A nanobody against the thiamine biosynthesis protein ThiS

The nanobody covers a surface of ThiS, from a Candidatus Bathyarchaeota archaeon, made up of the extended N-terminal segment, a hydrophobic patch on the strands, a neighbouring loop and the C-terminal tail. Every structure here is computed, and all effects on binding come from how a structure prediction model rates the interface, with nothing measured.

Target: MSKEERIQPVKIIIPKNEKSLRNLLKENNVLIQVKNGHRIVLMEGKSLTDLDQVIPLGKKIVVISFSVLGGG

Starting nanobody: QVQLQESGGGSVQAGGSLTLSCAASGYTDDIHIIGWFRQAPGKENEGVAAIVSRDDGTTYADSVKGRFTISRDNAKDTVYLRMNSLKPEDTAIYYCASKVLLRDGETVRIYWGQGTQVTVSS

Co-folded model of the target and the binder:
């Protein structure tokens, strides 16, 4: 039996210039949480795991916490 | 209405293996992340492993990398956590949990299972 708990906003990142996923996550203070599996990164519904991939200007990155209650 | 039911917990000696299952139903077309959290006595809840529904992308906590494997059987809507080389430190209640990304693309709904006990003796 499962519990439905709550709806919460996710963290949305839209880069202002082209840069690596690593730098984008670092600038937004979520890199450590992504590296240790507490946050999962989506772009256009796909998970992103290659930190060195380049994220184009204006592409929406959705960061979702999986570690604990609270946070997006 | 998403439903999550864990199974497969139990007691095992250090170095042993267990496989946990999470039967999941009630998803629509929404993108979701499903996986496992654990809570040991006196410790905070920590994420263990997760899989993304759309592309089966996976992530693992550093403490379990190389020892645990998350996988999914789409035909049965079941997520598995294969746990090898178990240590006493892996003793915890393991919860299946899911975050479902709503259609606005900005909000998640969270579902939790009831938990299953894993005990690893030395």
């Amino acid at each position: 039996m499962s519990k439905e708990e709550r709806i919460q906003p996710v963290k949305i990142i839209i880069p202002k210039n082209e840069k690596s996923l690593r730098n984008l996550l670092k600038e937004n203070n979520v890199l450590i949480q992504v590296k240790n599996g507490h946050r999962i990164v989506l772009m256009e519904g796909k998970s992103l795991t290659d930190l060195d991939q380049v994220i184009p200007l204006g592409k929406k990155i959705v960061v979702i916490s999986f570690s604990v209650l609270g946070g997006g | 209405q998403v439903q999550l039911q864990e199974s497969g917990g139990g007691s095992v000696q250090a170095g042993g293996s267990l496989t946990l299952s999470c039967a999941a139903s009630g998803y629509t077309d929404d993108i979701h992340i499903i996986g496992w959290f654990r809570q040991a006595p006196g410790k905070e809840n920590e994420g263990v492993a997760a899989i993304v529904s759309r592309d089966d992308g996976t992530t693992y906590a550093d403490s379990v990398k190389g020892r645990f494997t998350i996988s999914r059987d789409n035909a049965k809507d079941t997520v598995y956590l294969r746990m090898n080389s178990l240590k006493p430190e892996d003793t915890a209640i393991y919860y299946c949990a899911s975050k479902v990304l709503l259609r606005d693309g900005e909000t998640v709904r969270i579902y939790w299972g009831q938990g299953t006990q894993v005990t690893v003796s030395s």

Numbering is sequential along each chain, with no antibody scheme. At the start, CDR3 pairs its backbone with the target's N-terminal segment, CDR2 meets the loop at target G45 to S47, and binder I33, F37 and A50 surround target F66. Each design is made from the best design so far and compared with it. Swaps are always in the binder, and target residues are labelled as such.

The first design is L101Y+T107V, both in CDR3. L101 only grazes target V10, L42 and I64, while T107 rests on target I7 and Q8. From what the model says, the pair likely diminishes binding. No reliable pose emerges, so the new contacts are unknown. Tyrosine may be too bulky for its site, or valine may lack a useful hydroxyl.

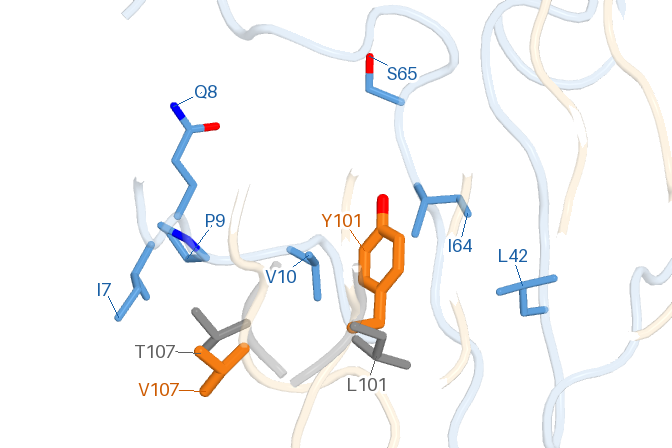
T107V and L101Y near target I7 to V10, L42 and I64, with old side chains gray, new ones orange and target residues blue. Each close-up shows one of several predicted models, with close polar atoms joined by dashes; the text follows the consensus of the predictions, so the two can differ.

Next comes R54Y+K99V. R54 in CDR2 lies against target G45, and K99 in CDR3 runs along target I64, S65 and F66, hydrogen bonding to that serine's backbone. Bottom line: poorer predicted binding. The model cannot place this variant with confidence. Valine is probably too short to cover the surface that lysine reaches, though the swap at 54 may also contribute.

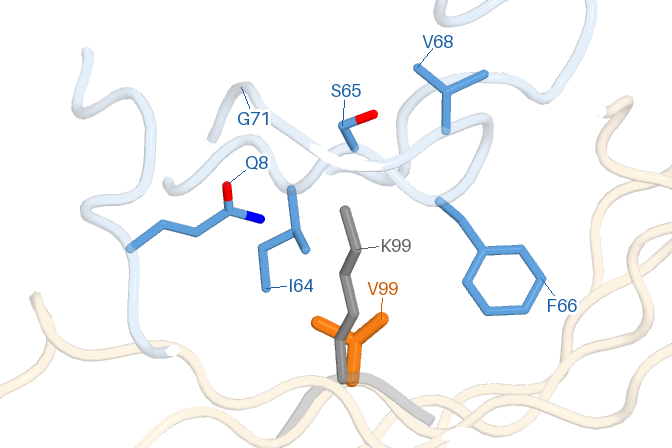
K99V, laid onto the earlier pose, beside target Q8, I64, S65 and F66.

L101T+R109Y changes the lightly engaged L101 and an arginine that contacts target I7 and forms a salt bridge with target E4. The variant's predicted grip on the target loosens, and its position is uncertain. Tyrosine cannot replace the charge pairing, which is one plausible cost.

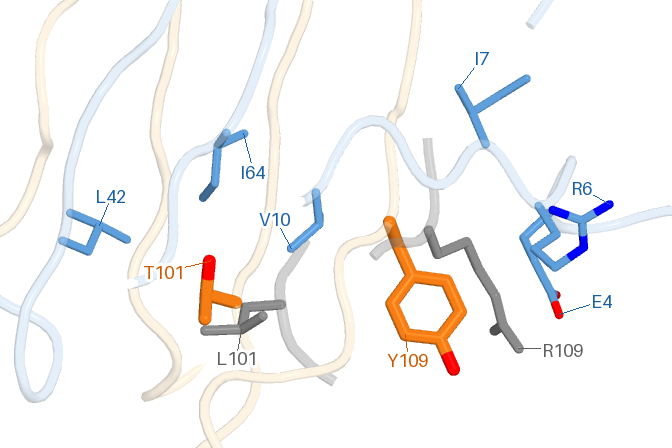
R109Y and L101T with target E4, R6, I7, V10, L42 and I64.

In T59P+T107A, one threonine sits on target I40 from CDR2 and the other on target I7 and Q8. The model suggests that these swaps weaken binding, and it offers no dependable pose. Proline removes a backbone NH and may distort the CDR2 strand, while alanine gives up the hydroxyl at 107.

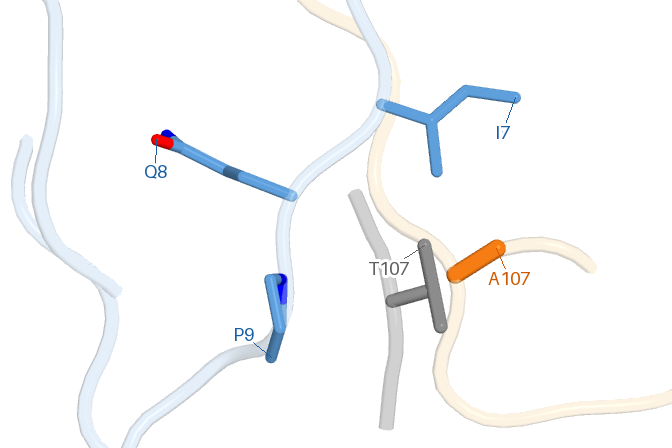
T107A, laid onto the earlier pose, beside target I7, Q8 and P9.

D55H+V108H introduces two histidines. D55 touches target K46 and hydrogen bonds to both the side chain and backbone of target S47. V108 pairs its backbone with target Q8 and nestles among target Q8, V10 and I64. The net prediction is poorer binding, with no settled pose. A polar ring plausibly fits badly in the valine's largely hydrophobic niche.

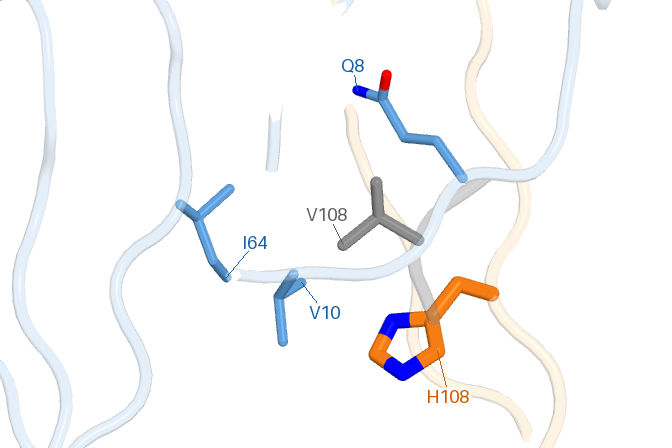
V108H, laid onto the earlier pose, among target Q8, V10 and I64.

D55N+T107S takes the charge off the residue bonded to target S47 and trims a methyl from the one on target I7 and Q8. The predicted grip tightens greatly, and this becomes the best design so far. N55 keeps target K46 and the bond to the backbone of target S47, but loses the bond to its side chain. S107 only brushes target I7 to P9 and V10. Elsewhere, binder I31 gains target G45 and binder R54 gains target K46, while binder Q114 stops resting on target M1. A neutral amide may let CDR2 settle more closely on the loop, but neither swap can be credited alone.

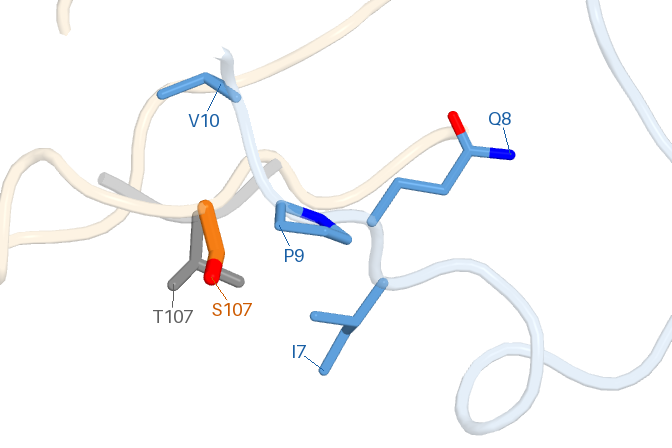
T107S alongside target I7, Q8, P9 and V10.

I31L+L101F alters the CDR1 residue on target G45 and the leucine that now just grazes target V10. According to the model, binding likely falls sharply, and no trustworthy pose remains. Since L101 has so little contact, it may matter more for the shape of CDR3, though the change at 31 could equally be responsible.

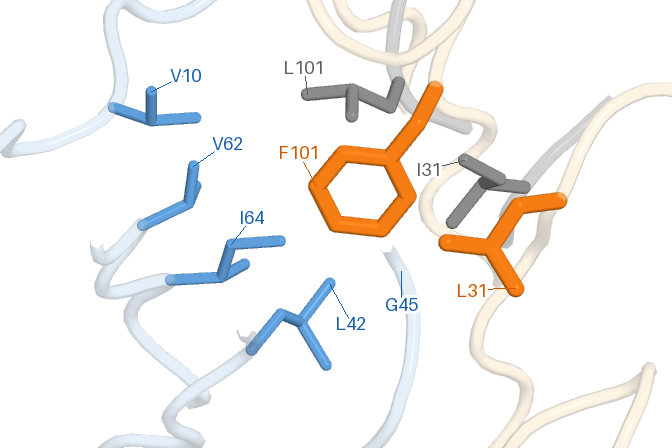
L101F and I31L, laid onto the earlier pose, near target V10, L42, G45, V62 and I64.

D104S+S107P+Y111G lies wholly in CDR3. D104 is marginally in touch with target K60, S107 skims target I7 to V10, and Y111 has no lasting contact. The upshot is much poorer predicted binding, without a clear pose. Proline and glycine flank the stretch that pairs with the target's backbone, and could respectively bend it and make it too flexible.

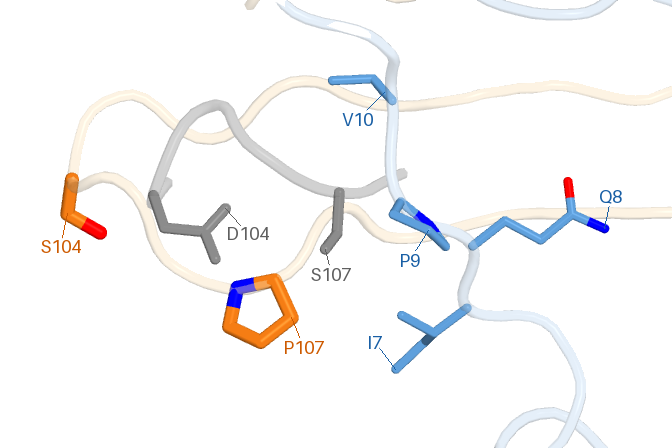
S107P and D104S, laid onto the earlier pose, with target I7, Q8, P9 and V10.

V52A+R54K+G57F reworks CDR2. V52 contacts target L42 and S47, R54 bonds to the backbone of target E44 and lies over target G45 and K46, and G57 hardly reaches target S47. The modelled grip loosens considerably. The pose shifts, with F57 landing on target I40 and T49, A52 losing steady contact and K54 only skimming target G45. The new aromatic contact apparently does not make up for the lost hold on the loop.

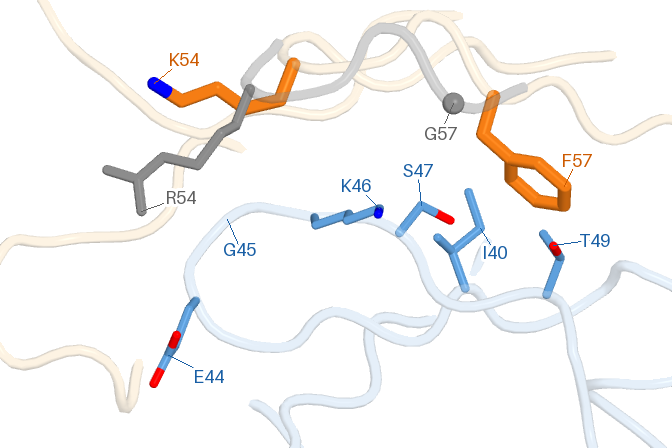
G57F and R54K with target I40, E44 to S47 and T49.

K99Y+Y111N replaces a lysine that touches target I64 and bonds to the backbone of target S65, along with a tyrosine that has no steady partner. From what the model says, the pair likely enhances binding, and both swaps are carried forward. Y99 gives up the hydrogen bond but covers target I64 and F66, and N111 lightly touches target S2, E4 and E5. An aromatic ring probably suits this hydrophobic patch better than a charged chain, although the two swaps are not separated.

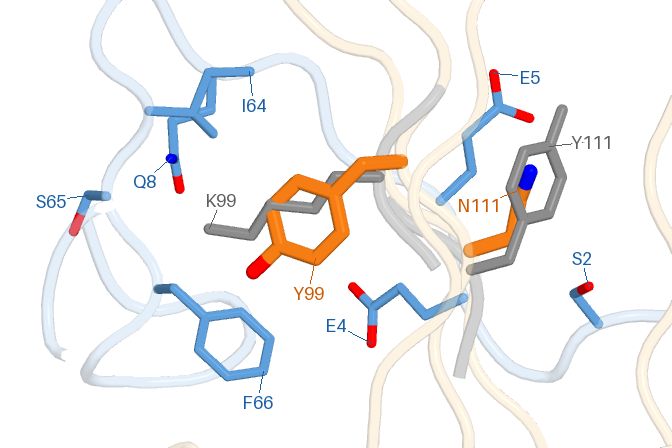
K99Y and Y111N with target S2, E4, E5, Q8 and I64 to F66.

N55G+G105S removes one side chain and adds another. N55 contacts target K46 and S47 and bonds to the latter's backbone, while the backbone of G105 bonds to target K60. Bottom line: far poorer predicted binding, and no credible pose. Glycine cannot supply the amide's contacts, and serine may strain a CDR3 turn that relies on glycine.

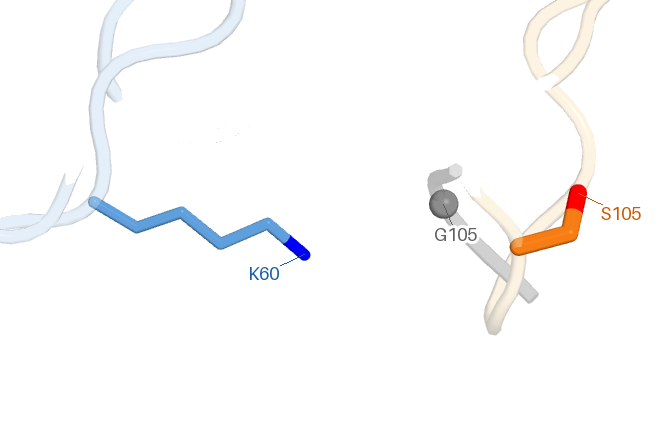
G105S next to target K60.

In G35P+Y99D, the glycine sits at the edge of contact with target F66, and the tyrosine covers target I64 and F66. The predicted grip slackens severely, and the model finds no convincing placement. Aspartate would put a charge against hydrophobic side chains, and proline could disrupt the binder's own strand.

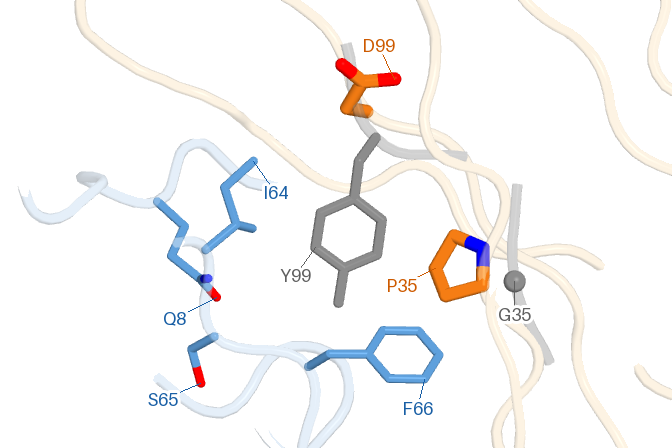
Y99D and G35P, laid onto the earlier pose, by target Q8, I64, S65 and F66.

R54N+D104W changes the arginine over target G45 and K46 and an aspartate with no persistent contact. The model indicates that binding likely drops a long way, leaving the pose unresolved. Asparagine may be too short to span the loop, and tryptophan might disturb the tip of CDR3.

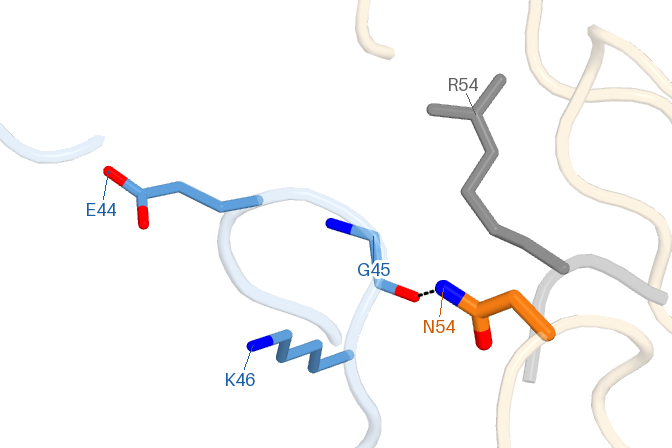
R54N facing target E44, G45 and K46.

E106D+N111Y shortens the residue whose backbone pairs with target V10, and restores tyrosine where asparagine brushes target S2, E4 and E5. The overall prediction is much poorer binding. Yet D106 keeps the backbone pairing and Y111 rests on target E5, so the contacts do not explain the loss.

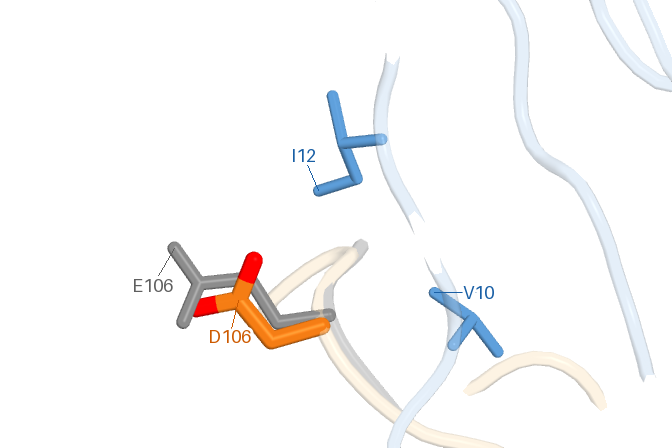
E106D beside target V10 and I12.

D30S+S53T+R103E makes one swap in each CDR, all at residues without steady target contact. The predicted grip tightens, and this is the new best design so far. None of the replacements makes steady contact either. The gain may come indirectly from loop shape or charge, and cannot be assigned to one swap.

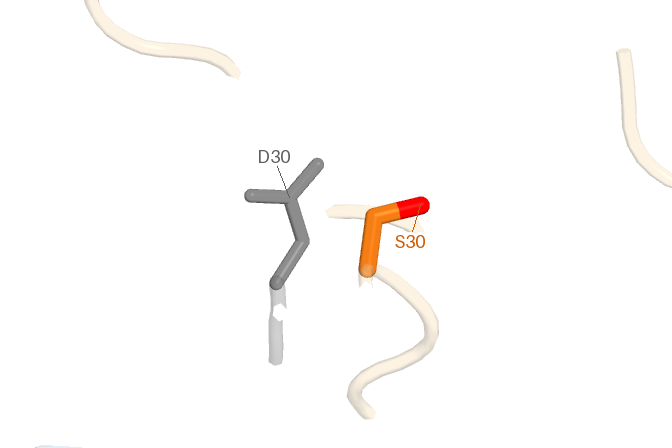
D30S, with no target residue close enough to be drawn.

N55Y+G57D+T59N returns to CDR2, where N55 holds target K46 and S47, G57 grazes target S47, and T59 rests on target G37 and I40. Going by the model, binding likely diminishes greatly. Y55 lies on target G45 and K46, D57 and N59 both hydrogen bond to target S47, and N59 still touches target I40. Farther off, binder Y99 gains a bond to the backbone of target F66 and binder W112 meets target V68, but binder F37 and N45 lose target L69. The added bonds may come at the price of a poorer fit to the target's tail.

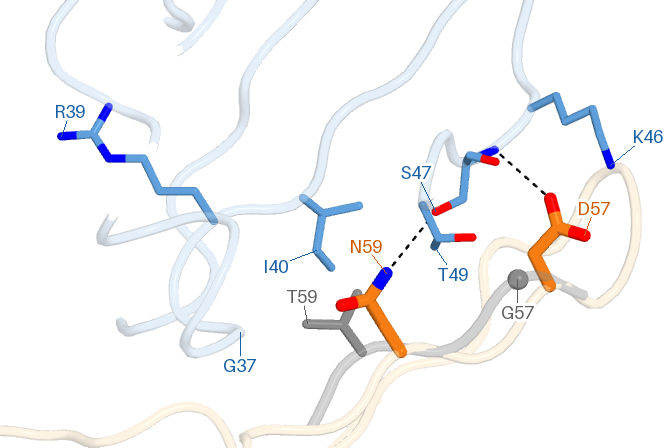
T59N and G57D with target G37, R39, I40, K46, S47 and T49.

Y99L+V108S changes two residues that share target I64, with Y99 also on target F66 and V108 on target Q8 and V10. Bottom line: far weaker predicted binding, with no firm pose. Both replacements are smaller and serine is polar, so the hydrophobic patch is probably less well covered.

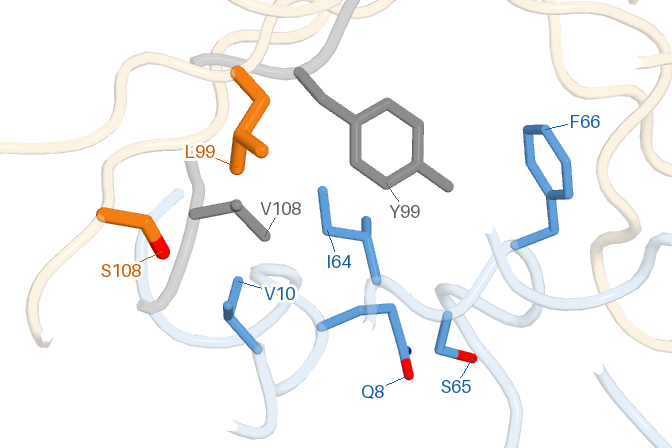
V108S and Y99L with target Q8, V10 and I64 to F66.

R54S+L101F swaps the arginine that bonds to the backbone of target E44 and lies over target G45 and K46, plus the leucine just touching target V10. The modelled grip loosens markedly, and the placement is unreliable. Serine likely lacks the arginine's reach, but L101F also appears in an earlier weakened design, so either could be the cause.

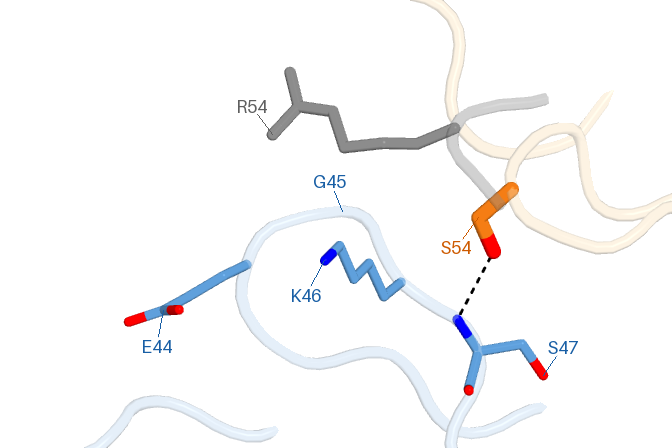
R54S opposite target E44, G45, K46 and S47.

N55D+I110T restores aspartate at the contact with target K46 and S47, and replaces an isoleucine that pairs with the backbone of target R6 and leans on target Q8. From what the model says, this likely diminishes binding substantially. D55 regains its bond to the side chain of target S47, while T110 bonds to the backbone of target E5 in place of the isoleucine's contacts. Binder V52, R109 and W112 lose contact with target K46, I7 and E4 respectively. The strand pairing may be disturbed, and the returning charge may add to the cost.

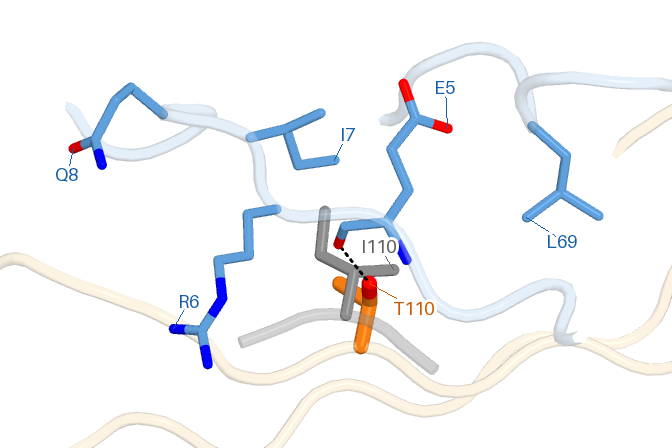
I110T with target E5, R6, I7, Q8 and L69.

The best design overall is the start plus D30S+S53T+D55N+K99Y+R103E+T107S+Y111N. Its interface is modelled with confidence, and it is predicted to bind far better than the starting nanobody.

Final nanobody: QVQLQESGGGSVQAGGSLTLSCAASGYTDSIHIIGWFRQAPGKENEGVAAIVTRNDGTTYADSVKGRFTISRDNAKDTVYLRMNSLKPEDTAIYYCASYVLLEDGESVRINWGQGTQVTVSS

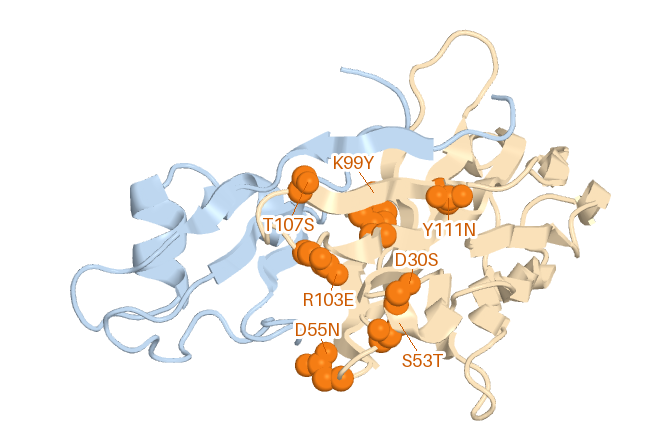
The final complex, with the target pale blue, the binder pale orange and side chains that differ from the start as orange spheres.

The predictions favor a CDR3 that pairs like a strand with the target's N-terminal segment, with binder E106, V108 and I110 bonded to the backbone of target V10, Q8 and R6. They favor hydrophobic side chains at 108 and 110, serine at 107, and arginine at 109, which in the final model forms its salt bridge with target E5. Target I64 and F66 appear to suit tyrosine at binder 99, while framework F37, N45 and W112 hold the tail around target L69. On the loop from target E44 to S47, the preferred set is valine at binder 52, a long arginine at 54 and a neutral asparagine at 55.

The predictions argue against small or acidic residues at 99, polar ones at 108, prolines in or beside the binder's strands, and replacing R54 or L101. Every swap is tested in combination, so these are inferences about single positions. Extra hydrogen bonds alone do not make for better predicted binding here, and residues with little or no target contact can still matter.